# Design review: a minibinder against a Gfo/Idh/MocA-like oxidoreductase domain

The target is the N-terminal domain-containing protein of the Gfo/Idh/MocA-like oxidoreductase family, from Gammaproteobacteria. Proteins of this family typically use a nicotinamide cofactor, bound by their N-terminal domain.

Target sequence: MKWIFRHRPMWIPITTICSPPFGTLYLGIKMKNILLVGAGNLGRRHLQSLKNSRGATRIFVVEPFDEARALAETAFQQVTTDLPEKAISFHRSLDDVPSGIDIVIDATPATGRLDVLKRVLALGAKDLVLEKVAFNSVSDIDQARALIDQYAARAWVNCPRRLNPFYIQLRSLLANTPISSIEVVGENFGMACNAIHFIDLFSFLAGRHVYDINLGGVQQIVPSKRSNYIEFFGVASGNFASGPEFKIVCNESAAGVNFKIRIVTPIEEYLIDEVAGRAQVTSRDGSARVVDFRQPYQSELTGPLVDAIIQDQQCGLTVFSESMALHRPFIDAAYELYAAKHEENLMRMVPIT

The site mixes three kinds of surface. Basic residues are scattered across it: R44 and R45 on a helix, R161 on another, and K132, K225 and R226 in loops. Nonpolar and aromatic patches lie between them, including F189, V257, F259 and V275. A polar stretch, Q295 to E300, runs from a loop into a helix and includes Y297.

The binder is an 84-residue minibinder, rich in acidic residues.

Starting design: RRFRFRNRDGDDDDFDDDFDEMDADDMEELRDLLRAFFEARDSDDSDDEDARPRKRDALQAIKNFFSSFGNLEMFYRLLRLLES

Predicted complex (target, then binder):
């Protein structure tokens, strides 16, 4: 049993509750059916966060593998909350999920996501949060756009730096200052699977969506640790259509994973270390300051995200059409890079996720 | 410059490759798992009988994470740090 009235303070003015709409408001709070598709590592972080969604929600989880499904149940039960217990059910297949799904979190890999999209829209979903890489072919991007339009659905792509208070504030600070260049430089961070996260962030900070990208600086294409996918090492170079230029530099190293984000403006340079939660800001006169920040966890973000969708029919993530405009040049360039070293792929799919 | 395909089957000579197979997504996952462990440890309140089972479950999740890389040695190194 879920209690949606718990601990409401008595700050609601009596004059606003003296009519039938007050009774209707309490009785009219609609239960929302939330579907999580995929309960691998990241899917379980989404699930943990959903336990703390403030809205009246019921949760459905689809995970075909028995071990991962059991881990998902454990991960959900681990979360402490002051909310009433949420109804939750675990399923092997989308075929076992009832119609009337309201919101979907799709945490499955890029390959096969178009089929997941078709199936969840048929279950009634009108609001969708898709993981990146959202689609690994331009054909799938085009088909997904057509499906979302056909069902009049709303979709967002989970590039969660857009929800990070530090980057939100930085965007505001940079709003009246042209950015000269942006780059991410590091080692082992997964250029192919993370390029979209960085391109999305660069777009967010610069207020630009149209860009080109050149992967000619990629030195290695290697098997990903994610089965049947590939990764890149080297340099990706891009240019937004009114500036700035940008780079994504991922070197192979025995030192493990690291990276820093550098933003250059005419007046300041930012060197951002997300792992340390620290940005060094150097002015052109050589003075420097440090800004500390906390990077949010996925297990903190998805619940509030779903609450925003329930309340406002929007959220802070990248809307689908904008994210597909950011995906397309990168997916095209990644496919051309891949196809230069492999036999012709008639589906024009680059195996990245 | 030349493209180079790295063969996952051909490298057993790297005896000190702790964390080299993690990417940025894995780092974020480990951060989140560690947060769950530290919250369970810090909420070891005399009135919260569920803190100890939650801590064990969080440790198991971290173990499963490293097991997925075939790197349980790193888990046991981390476990010694977490227990200190």
């Amino acid at each position: 049993m879920k209690w949606i009235f718990r601990h409401r303070p008595m700050w609601i003015p009596i004059t606003t509750i003296c009519s039938p709409p007050f009774g209707t408001l309490y009785l009219g709070i609609k239960m929302k059916n939330i579907l999580l598709v995929g309960a691998g590592n990241l899917g379980r972080r989404h699930l943990q966060s959903l336990k703390n969604s403030r809205g009246a929600t019921r949760i459905f989880v689809v995970e075909p593998f028995d071990e991962a499904r059991a881990l998902a149940e454990t991960a959900f039960q681990q979360v402490t909350t002051d909310l009433p217990e949420k109804a939750i059910s675990f399923h092997r297949s989308l075929d076992d999920v009832p119609s009337g799904i309201d919101i979907v979190i799709d945490a499955t890999p890029a390959t096969g996501r178009l089929d997941v999209l078709k199936r969840v829209l048929a279950l009634g979903a009108k609001d969708l949060v898709l993981e990146k890489v959202a689609f690994n072919s331009v054909s799938d991007i085009d088909q997904a756009r057509a499906l979302i339009d056909q069902y009049a659905a709303r979709a967002w792509v989970n590039c969660p730096r857009r929800l990070n208070p530090f980057y939100i504030q930085l965007r505001s600070l940079l709003a009246n200052t042209p950015i000269s260049s942006i780059e991410v430089v590091g080692e082992n961070f997964g250029m192919a699977c993370n390029a979209i996260h960085f391109i999305d962030l660069f777009s967010f900070l610069a207020g630009r969506h149209v860009y080109d990208i050149n992967l000619g600086g990629v030195q290695q294409i290697v098997p990903s640790k994610r089965s049947n996918y590939i990764e890149f090492f080297g340099v990706a170079s891009g240019n937004f259509a009114s500036g700035p230029e940008f780079k994504i530099v991922c070197n192979e190293s025995a030192a493990g994973v690291n990276f820093k984000i550098r933003i250059v403006t005419p007046i300041e340079e930012y060197l951002i270390d997300e792992v340390a939660g620290r940005a060094q800001v150097t002015s052109r006169d050589g003075s420097a300051r440090v800004v500390d920040f906390r990077q949010p966890y996925q297990s903190e973000l998805t619940g509030p995200l779903v609450d925003a969708i329930i309340q406002d029919q929007q959220c802070g993530l990248t809307v689908f059409s904008e994210s597909m405009a950011l995906h397309r040049p990168f997916i095209d360039a990644a496919y051309e890079l891949y196809a230069a070293k492999h036999e012709e792929n008639l589906m024009r799919m680059v195996p990245i996720t | 410059r030349r493209f180079r395909f790295r063969n996952r089957d051909g490298d057993d000579d790297d005896f000190d490759d702790d964390f080299d197979e993690m990417d940025a997504d894995d780092m974020e996952e480990l951060r989140d798992l560690l947060r769950a462990f530290f919250e369970a440890r810090d909420s070891d309140d005399s009135d919260d009988e569920d803190a100890r089972p939650r801590k064990r479950d969080a440790l198991q999740a971290i173990k499963n994470f490293f097991s997925s890389f075939g790197n349980l040695e790193m888990f046991y190194r981390l476990l010694r740090l977490l227990e200190s």

In its modelled complex, helix 2 of the binder did most of the work. D23, just before the helix, and D25 and D26 within it paired with basic target residues, M27 sat against V257 and V275, and E29 paired with R45. Farther along, R31, D32 and R35 met the Q295 to E300 stretch. Helix 3 added R54 and D57 near T74, Q78 and T80.

Everything here, structures and outcomes alike, was computed; nothing was measured. Each trial was compared with the current lead, which at first was the starting design.

## Trial 1: R to L at position 31

R31 sits on helix 2 of the binder. Its side chain hydrogen-bonded to the backbone of target Q295 and lay against Q295 and Y297. The mutation replaced a long, charged side chain with a shorter, nonpolar one.

The variant scored far below the current lead, which stayed unchanged. The model gave no dependable placement for L31, so no new contacts can be listed. A likely reason is that leucine cannot make the side-chain hydrogen bond that arginine made.

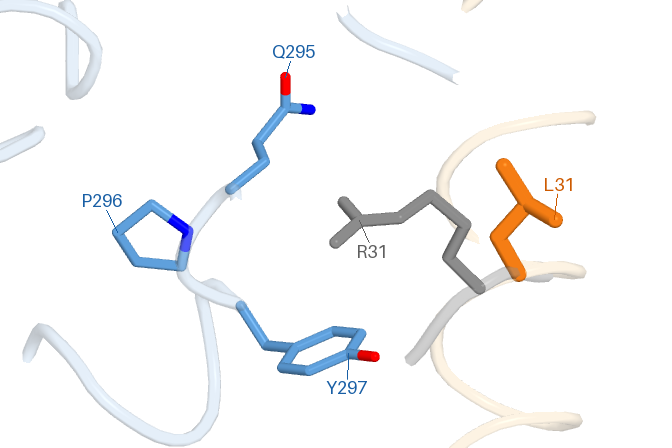
R to L at position 31, laid onto the earlier design's pose, with target Q295, P296 and Y297 (old side chain gray, new one orange, target residues blue). Each close-up shows one of several predicted models, with close polar atoms joined by dashes; only those that persist from model to model count as bonds in the text.

## Trial 2: D to S at position 32, R to K at position 54, D to E at position 57

D32, on helix 2, lay against target R45 and Y297 and hydrogen-bonded to S299 and to the backbone of Q298 and S299. On helix 3, R54 rested on T80, and D57 on T74 and Q78.

This trio scored far below the current lead and was not kept. The complex was not predicted with confidence. Serine removes the negative charge near R45, which may have contributed, but the three mutations came together and cannot be separated.

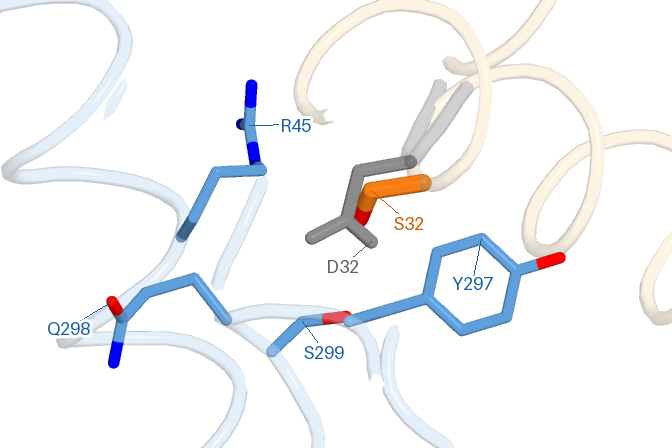
D to S at position 32, laid onto the earlier design's pose, with target R45, Y297, Q298 and S299.

## Trial 3: F to V at position 19

F19 is on helix 1 of the binder and had no lasting contact with the target. Valine keeps the position nonpolar but is smaller and not aromatic.

The score fell far below that of the current lead, so F19 remained. No trustworthy pose came out. Target contacts cannot explain the loss; the smaller side chain may have weakened packing within the binder itself.

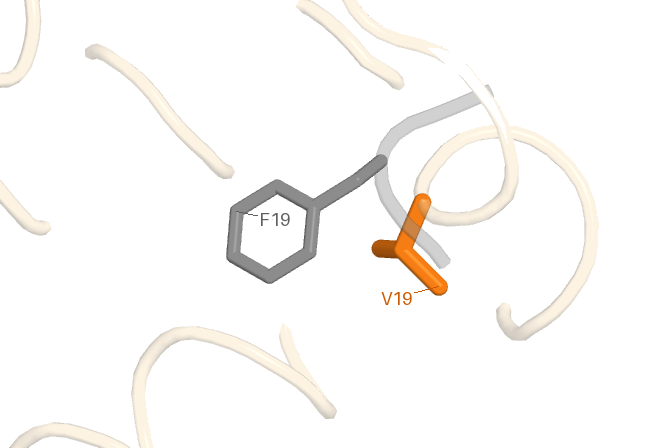
F to V at position 19, laid onto the earlier design's pose, with no target residue close enough to be drawn.

## Trial 4: F to I at position 5

F5 lies in the binder's N-terminal loop, and it too made no steady contact with the target. Isoleucine swaps an aromatic side chain for a branched, nonpolar one.

The variant scored level with the current lead and was not carried forward. I5 made no steady target contact either, which probably accounts for the small effect.

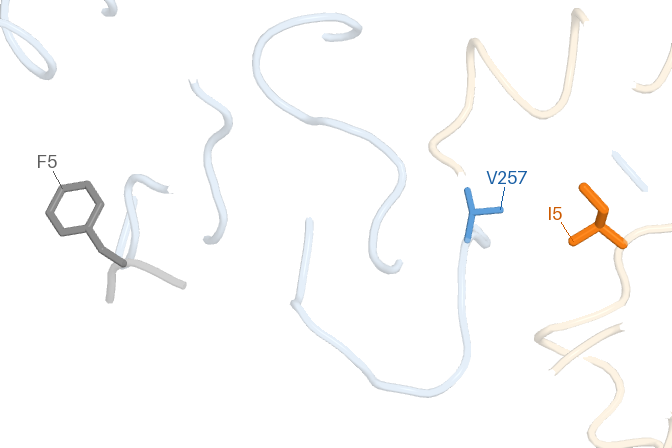
F to I at position 5, with the old binder laid onto the new pose, and target V257.

## Trial 5: F to Y at position 3, D to N at position 23

F3, in the N-terminal loop, had no steady target contact. D23, in the loop before helix 2, formed salt bridges with K225 and R226 and lay against F189.

Together the two mutations scored far below the current lead, and neither was kept. The predicted complex was again unreliable. Asparagine is close to aspartate in size but carries no charge, so weaker pairing with K225 and R226 is a plausible contributor. The change at position 3 cannot be ruled out.

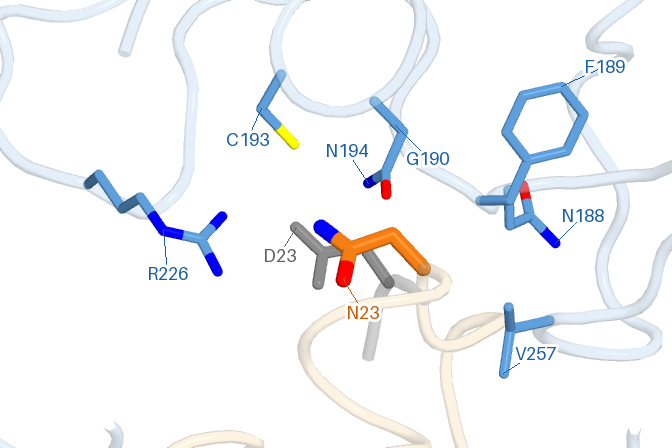
D to N at position 23, laid onto the earlier design's pose, with target N188, F189, G190, C193, N194, R226 and V257.

## Trial 6: D to K at position 32

This trial returned to D32, with its packing on R45 and Y297 and its hydrogen bonds to S299 and the backbone of Q298 and S299. Here the mutation stood alone and reversed the charge.

It scored far below the current lead, and D32 stayed. The model could not place the variant with confidence. Lysine would bring a positive charge toward R45, so repulsion is the likely reason.

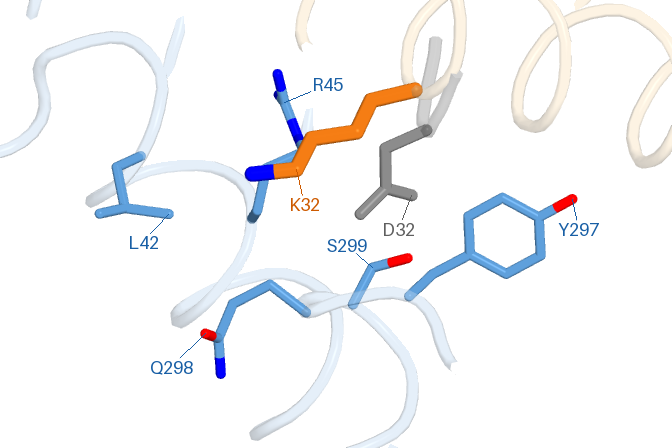
D to K at position 32, laid onto the earlier design's pose, with target L42, R45, Y297, Q298 and S299.

## Trial 7: D to V at position 20

D20 sits in the loop leading to helix 2 and had no steady contact with the target in the current lead. Valine trades its charge for a nonpolar side chain.

The result was a score far below the current lead, which was left as it was. No firm pose emerged, and the contacts do not explain why a residue with so little to do at the interface mattered this much.

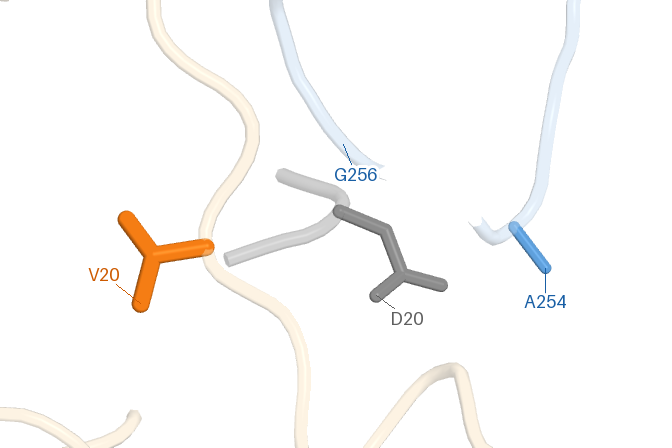
D to V at position 20, laid onto the earlier design's pose, with target A254 and G256.

## Trial 8: L to F at position 33

L33, on helix 2, only grazed target R45. Phenylalanine is also nonpolar, but bulkier and aromatic.

The variant scored far below the current lead and was dropped. Its placement was too uncertain to read contacts from. The extra bulk may not have been accommodated at this position.

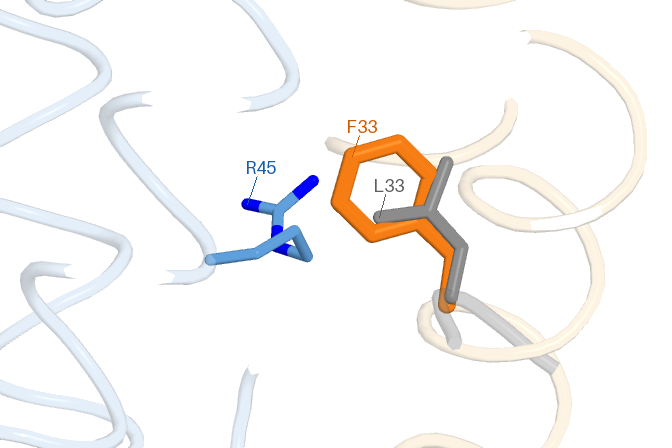
L to F at position 33, laid onto the earlier design's pose, with target R45.

## Trial 9: D to A at position 57

D57, on helix 3, rested against target T74 and Q78, with no salt bridge to either. Alanine removes both the charge and most of the side chain.

This mutation scored above the current lead and became part of it. A57 kept its packing on Q78 and lost that on T74. Since D57 had no basic partner, shedding an unpaired charge at the interface probably helped.

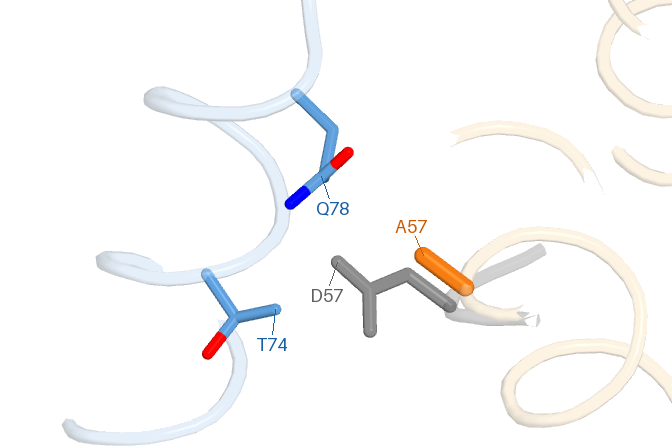
D to A at position 57, with target T74 and Q78.

## Trial 10: A to M at position 24, A to Q at position 61

A24, at the start of helix 2, shared a backbone-to-backbone hydrogen bond with F189 and packed lightly on the same residue. A61, on helix 3, had no steady target contact.

The pair scored above the current lead, and both mutations were carried forward. M24 kept the backbone bond and now packed on R161, F189, N194, H197, F198 and F259. Q61 hydrogen-bonded to R44, R45 and the backbone of L71. Elsewhere, M27 gained packing on F259, and E28 gained a salt bridge with R161 but came close to the like-charged E274; D25 lost its hydrogen bond to N194. The longer side chains probably helped by filling space and adding polar contacts, though the trial does not show which mattered more.

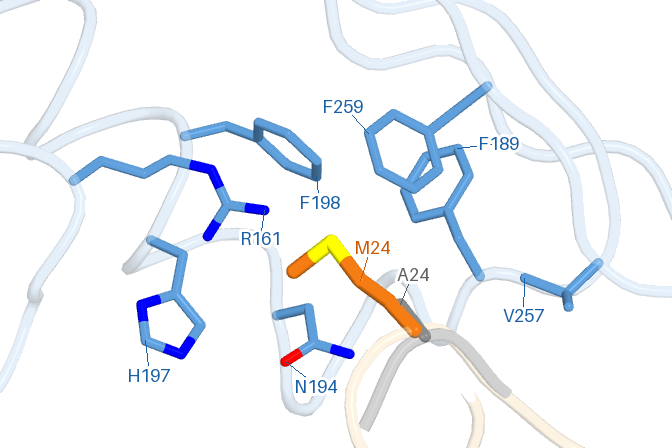
A to M at position 24, with target R161, F189, N194, H197, F198, V257 and F259.

## Trial 11: R to M at position 1, M to F at position 22

R1, at the binder's N-terminus, had no steady target contact. M22, in the loop before helix 2, lightly touched N188, K225 and V257.

The double mutant scored far below the current lead, so neither mutation was kept. M1 gained packing on V257, while F22 still lightly touched N188 and V257 but no longer K225. These small shifts do not account for so large a drop.

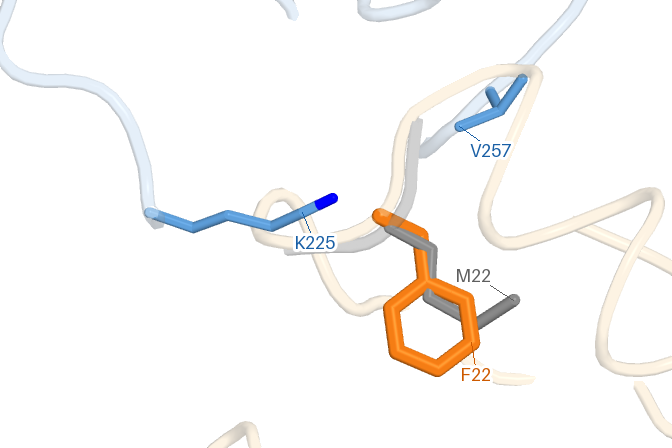
M to F at position 22, with target K225 and V257.

## Trial 12: D to S at position 32, R to Q at position 35, A to Q at position 58

D32 still packed on R45 and Y297 and hydrogen-bonded to S299 and the backbone of Q298 and S299. R35, one turn farther along helix 2, packed on Y297 and hydrogen-bonded to S299. A58, on helix 3, had no steady target contact.

The triple mutant scored far below the current lead and was set aside. S32 and Q35 each kept only their packing on Y297, and Q58 made slight contact with Q48. L33 lost its packing on R45, and Q60 its packing on L71. The lost hydrogen bonds around S299 fit the weaker prediction, but no single mutation can be blamed.

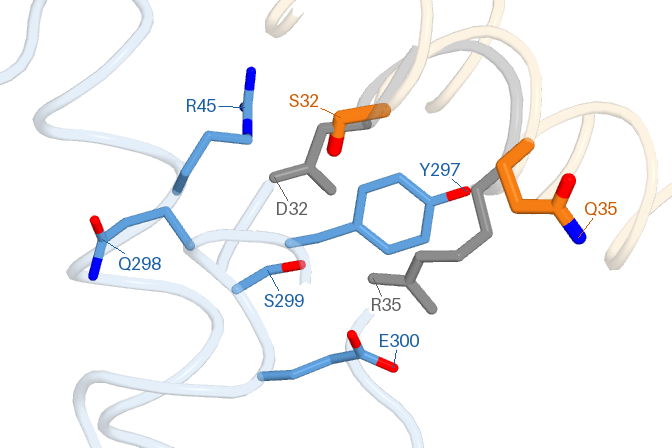
D to S at position 32 and R to Q at position 35, with target R45, Y297, Q298, S299 and E300.

## Trial 13: D to Y at position 25, D to I at position 32

D25, on helix 2, formed salt bridges with K132 and R226. D32 held the same contacts with R45, Y297, Q298 and S299 as before. Both mutations remove a negative charge, one for an aromatic side chain and one for a branched, nonpolar one.

The pair scored far below the current lead, which did not change. The modelled complex could not be relied on. Losing two acids that faced basic residues is a likely cause, with the share of each unknown.

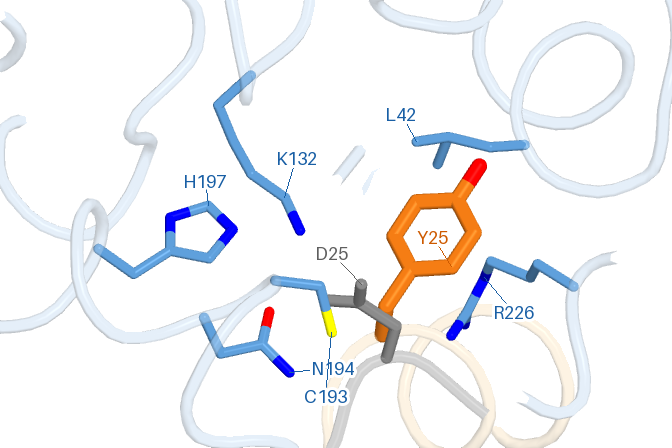
D to Y at position 25, laid onto the earlier design's pose, with target L42, K132, C193, N194, H197 and R226.

## Trial 14: D to W at position 23, Q to H at position 60

D23 again paired with K225 and R226 and packed on F189. Q60, on helix 3, packed on L71.

This combination scored far below the current lead, and both old residues stayed. No settled arrangement was predicted. Tryptophan is much larger than aspartate and uncharged, so it cannot replace the salt bridges; the part played by position 60 is unclear.

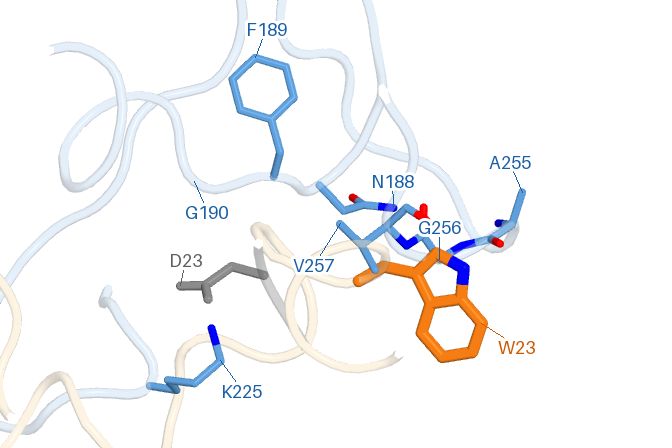
D to W at position 23, laid onto the earlier design's pose, with target N188, F189, G190, K225, A255, G256 and V257.

## Trial 15: D to E at position 23, R to K at positions 31 and 35

All three mutations kept the sign of the charge. D23 held its salt bridges with K225 and R226 and its packing on F189. R31 now packed on Y297 alone, and R35 packed on Y297 and hydrogen-bonded to S299.

The variant nevertheless scored far below the current lead and was not adopted. The interface could not be modelled with confidence. Since charge was conserved, the altered size and shape of the side chains may matter, but the trial does not isolate any of the three.

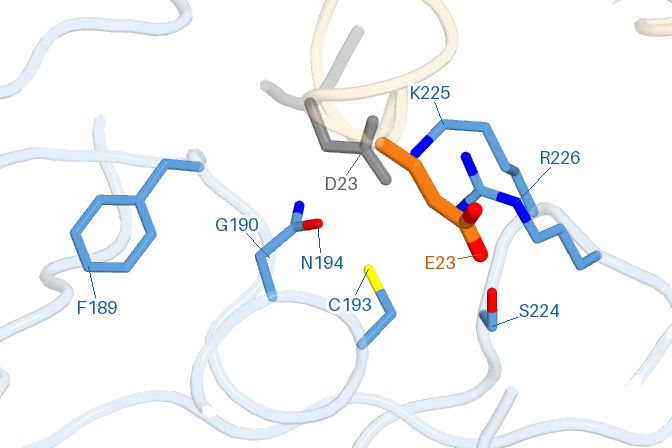
D to E at position 23, laid onto the earlier design's pose, with target F189, G190, C193, N194, S224, K225 and R226.

## Trial 16: R to H at position 35, A to Q at position 36, F to L at position 65

R35 had its packing on Y297 and its hydrogen bond to S299. Its neighbour A36 had no steady target contact, and F65, on helix 3, lightly touched N41.

The set scored above the current lead, and all three mutations were kept. H35 still packed on Y297 but lost the bond to S299. Q36 hydrogen-bonded to Q48, and L65 touched N41 as lightly as before. Q61 added packing on R44, while D26 lost its salt bridge with R226 and D32 its hydrogen bond to the backbone of Q298. Q36's new polar contact may have helped offset these losses, but the gain belongs to the set.

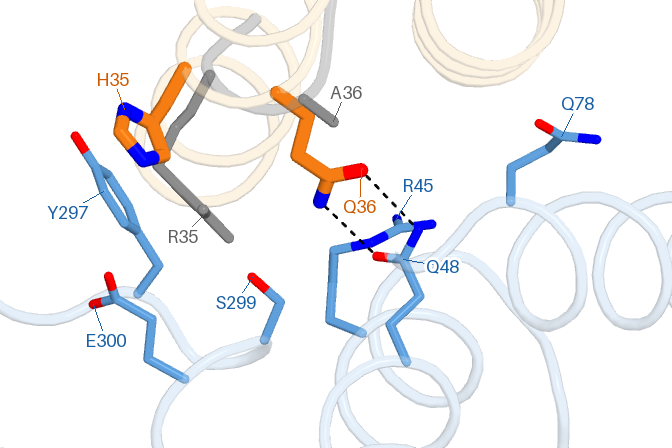
R to H at position 35 and A to Q at position 36, with target R45, Q48, Q78, Y297, S299 and E300.

## The resulting design

The lead after trial 16 was the best design overall. It carried D57A, A24M, A61Q, R35H, A36Q and F65L, and it scored far above the starting design, with a confidently predicted interface.

Final design: RRFRFRNRDGDDDDFDDDFDEMDMDDMEELRDLLHQFFEARDSDDSDDEDARPRKRAALQQIKNLFSSFGNLEMFYRLLRLLES

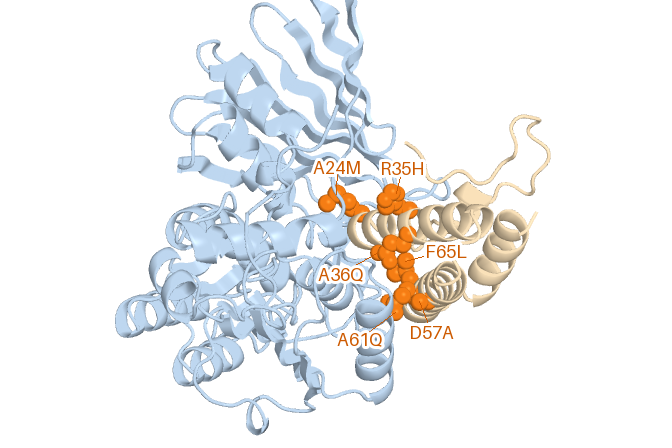
The whole final complex, target pale blue and binder pale orange, with the side chains that differ from the start as orange spheres.

## What this target wants from a binder

The predictions favor an acidic helix 2 set against the target's basic residues. D23 faces K225 and R226, D25 faces K132 and R226, and E29 faces R45. Replacing D23 with N, W or E always came with a large drop, though always alongside other mutations, so keeping aspartate is the cautious choice. The same caution covers D25, changed only once and in a pair.

Position 32 favors aspartate, near R45 and S299. Lysine failed there on its own, while serine and isoleucine failed only in combinations. At position 31, arginine is favored over leucine, which was tested alone; lysine is less clear.

Position 24 appears to suit a long, flexible, nonpolar side chain that reaches F189, F198 and F259. On helix 3, glutamine at 61 offers polar contacts to R44 and R45. These two arrived together, so their separate worth is unknown. Position 57 favors small, uncharged alanine over aspartate, a result isolated by its own trial.

At position 35, histidine was accepted within a favorable set, keeping its packing on Y297; glutamine and lysine appeared only in sets that did poorly. Glutamine at 36 can reach Q48.

The predictions advise against positive charge near R45, against added bulk at position 33, and against assuming that residues without target contacts are free to change. F19 and D20 were each costly to replace, whereas F5 tolerated isoleucine.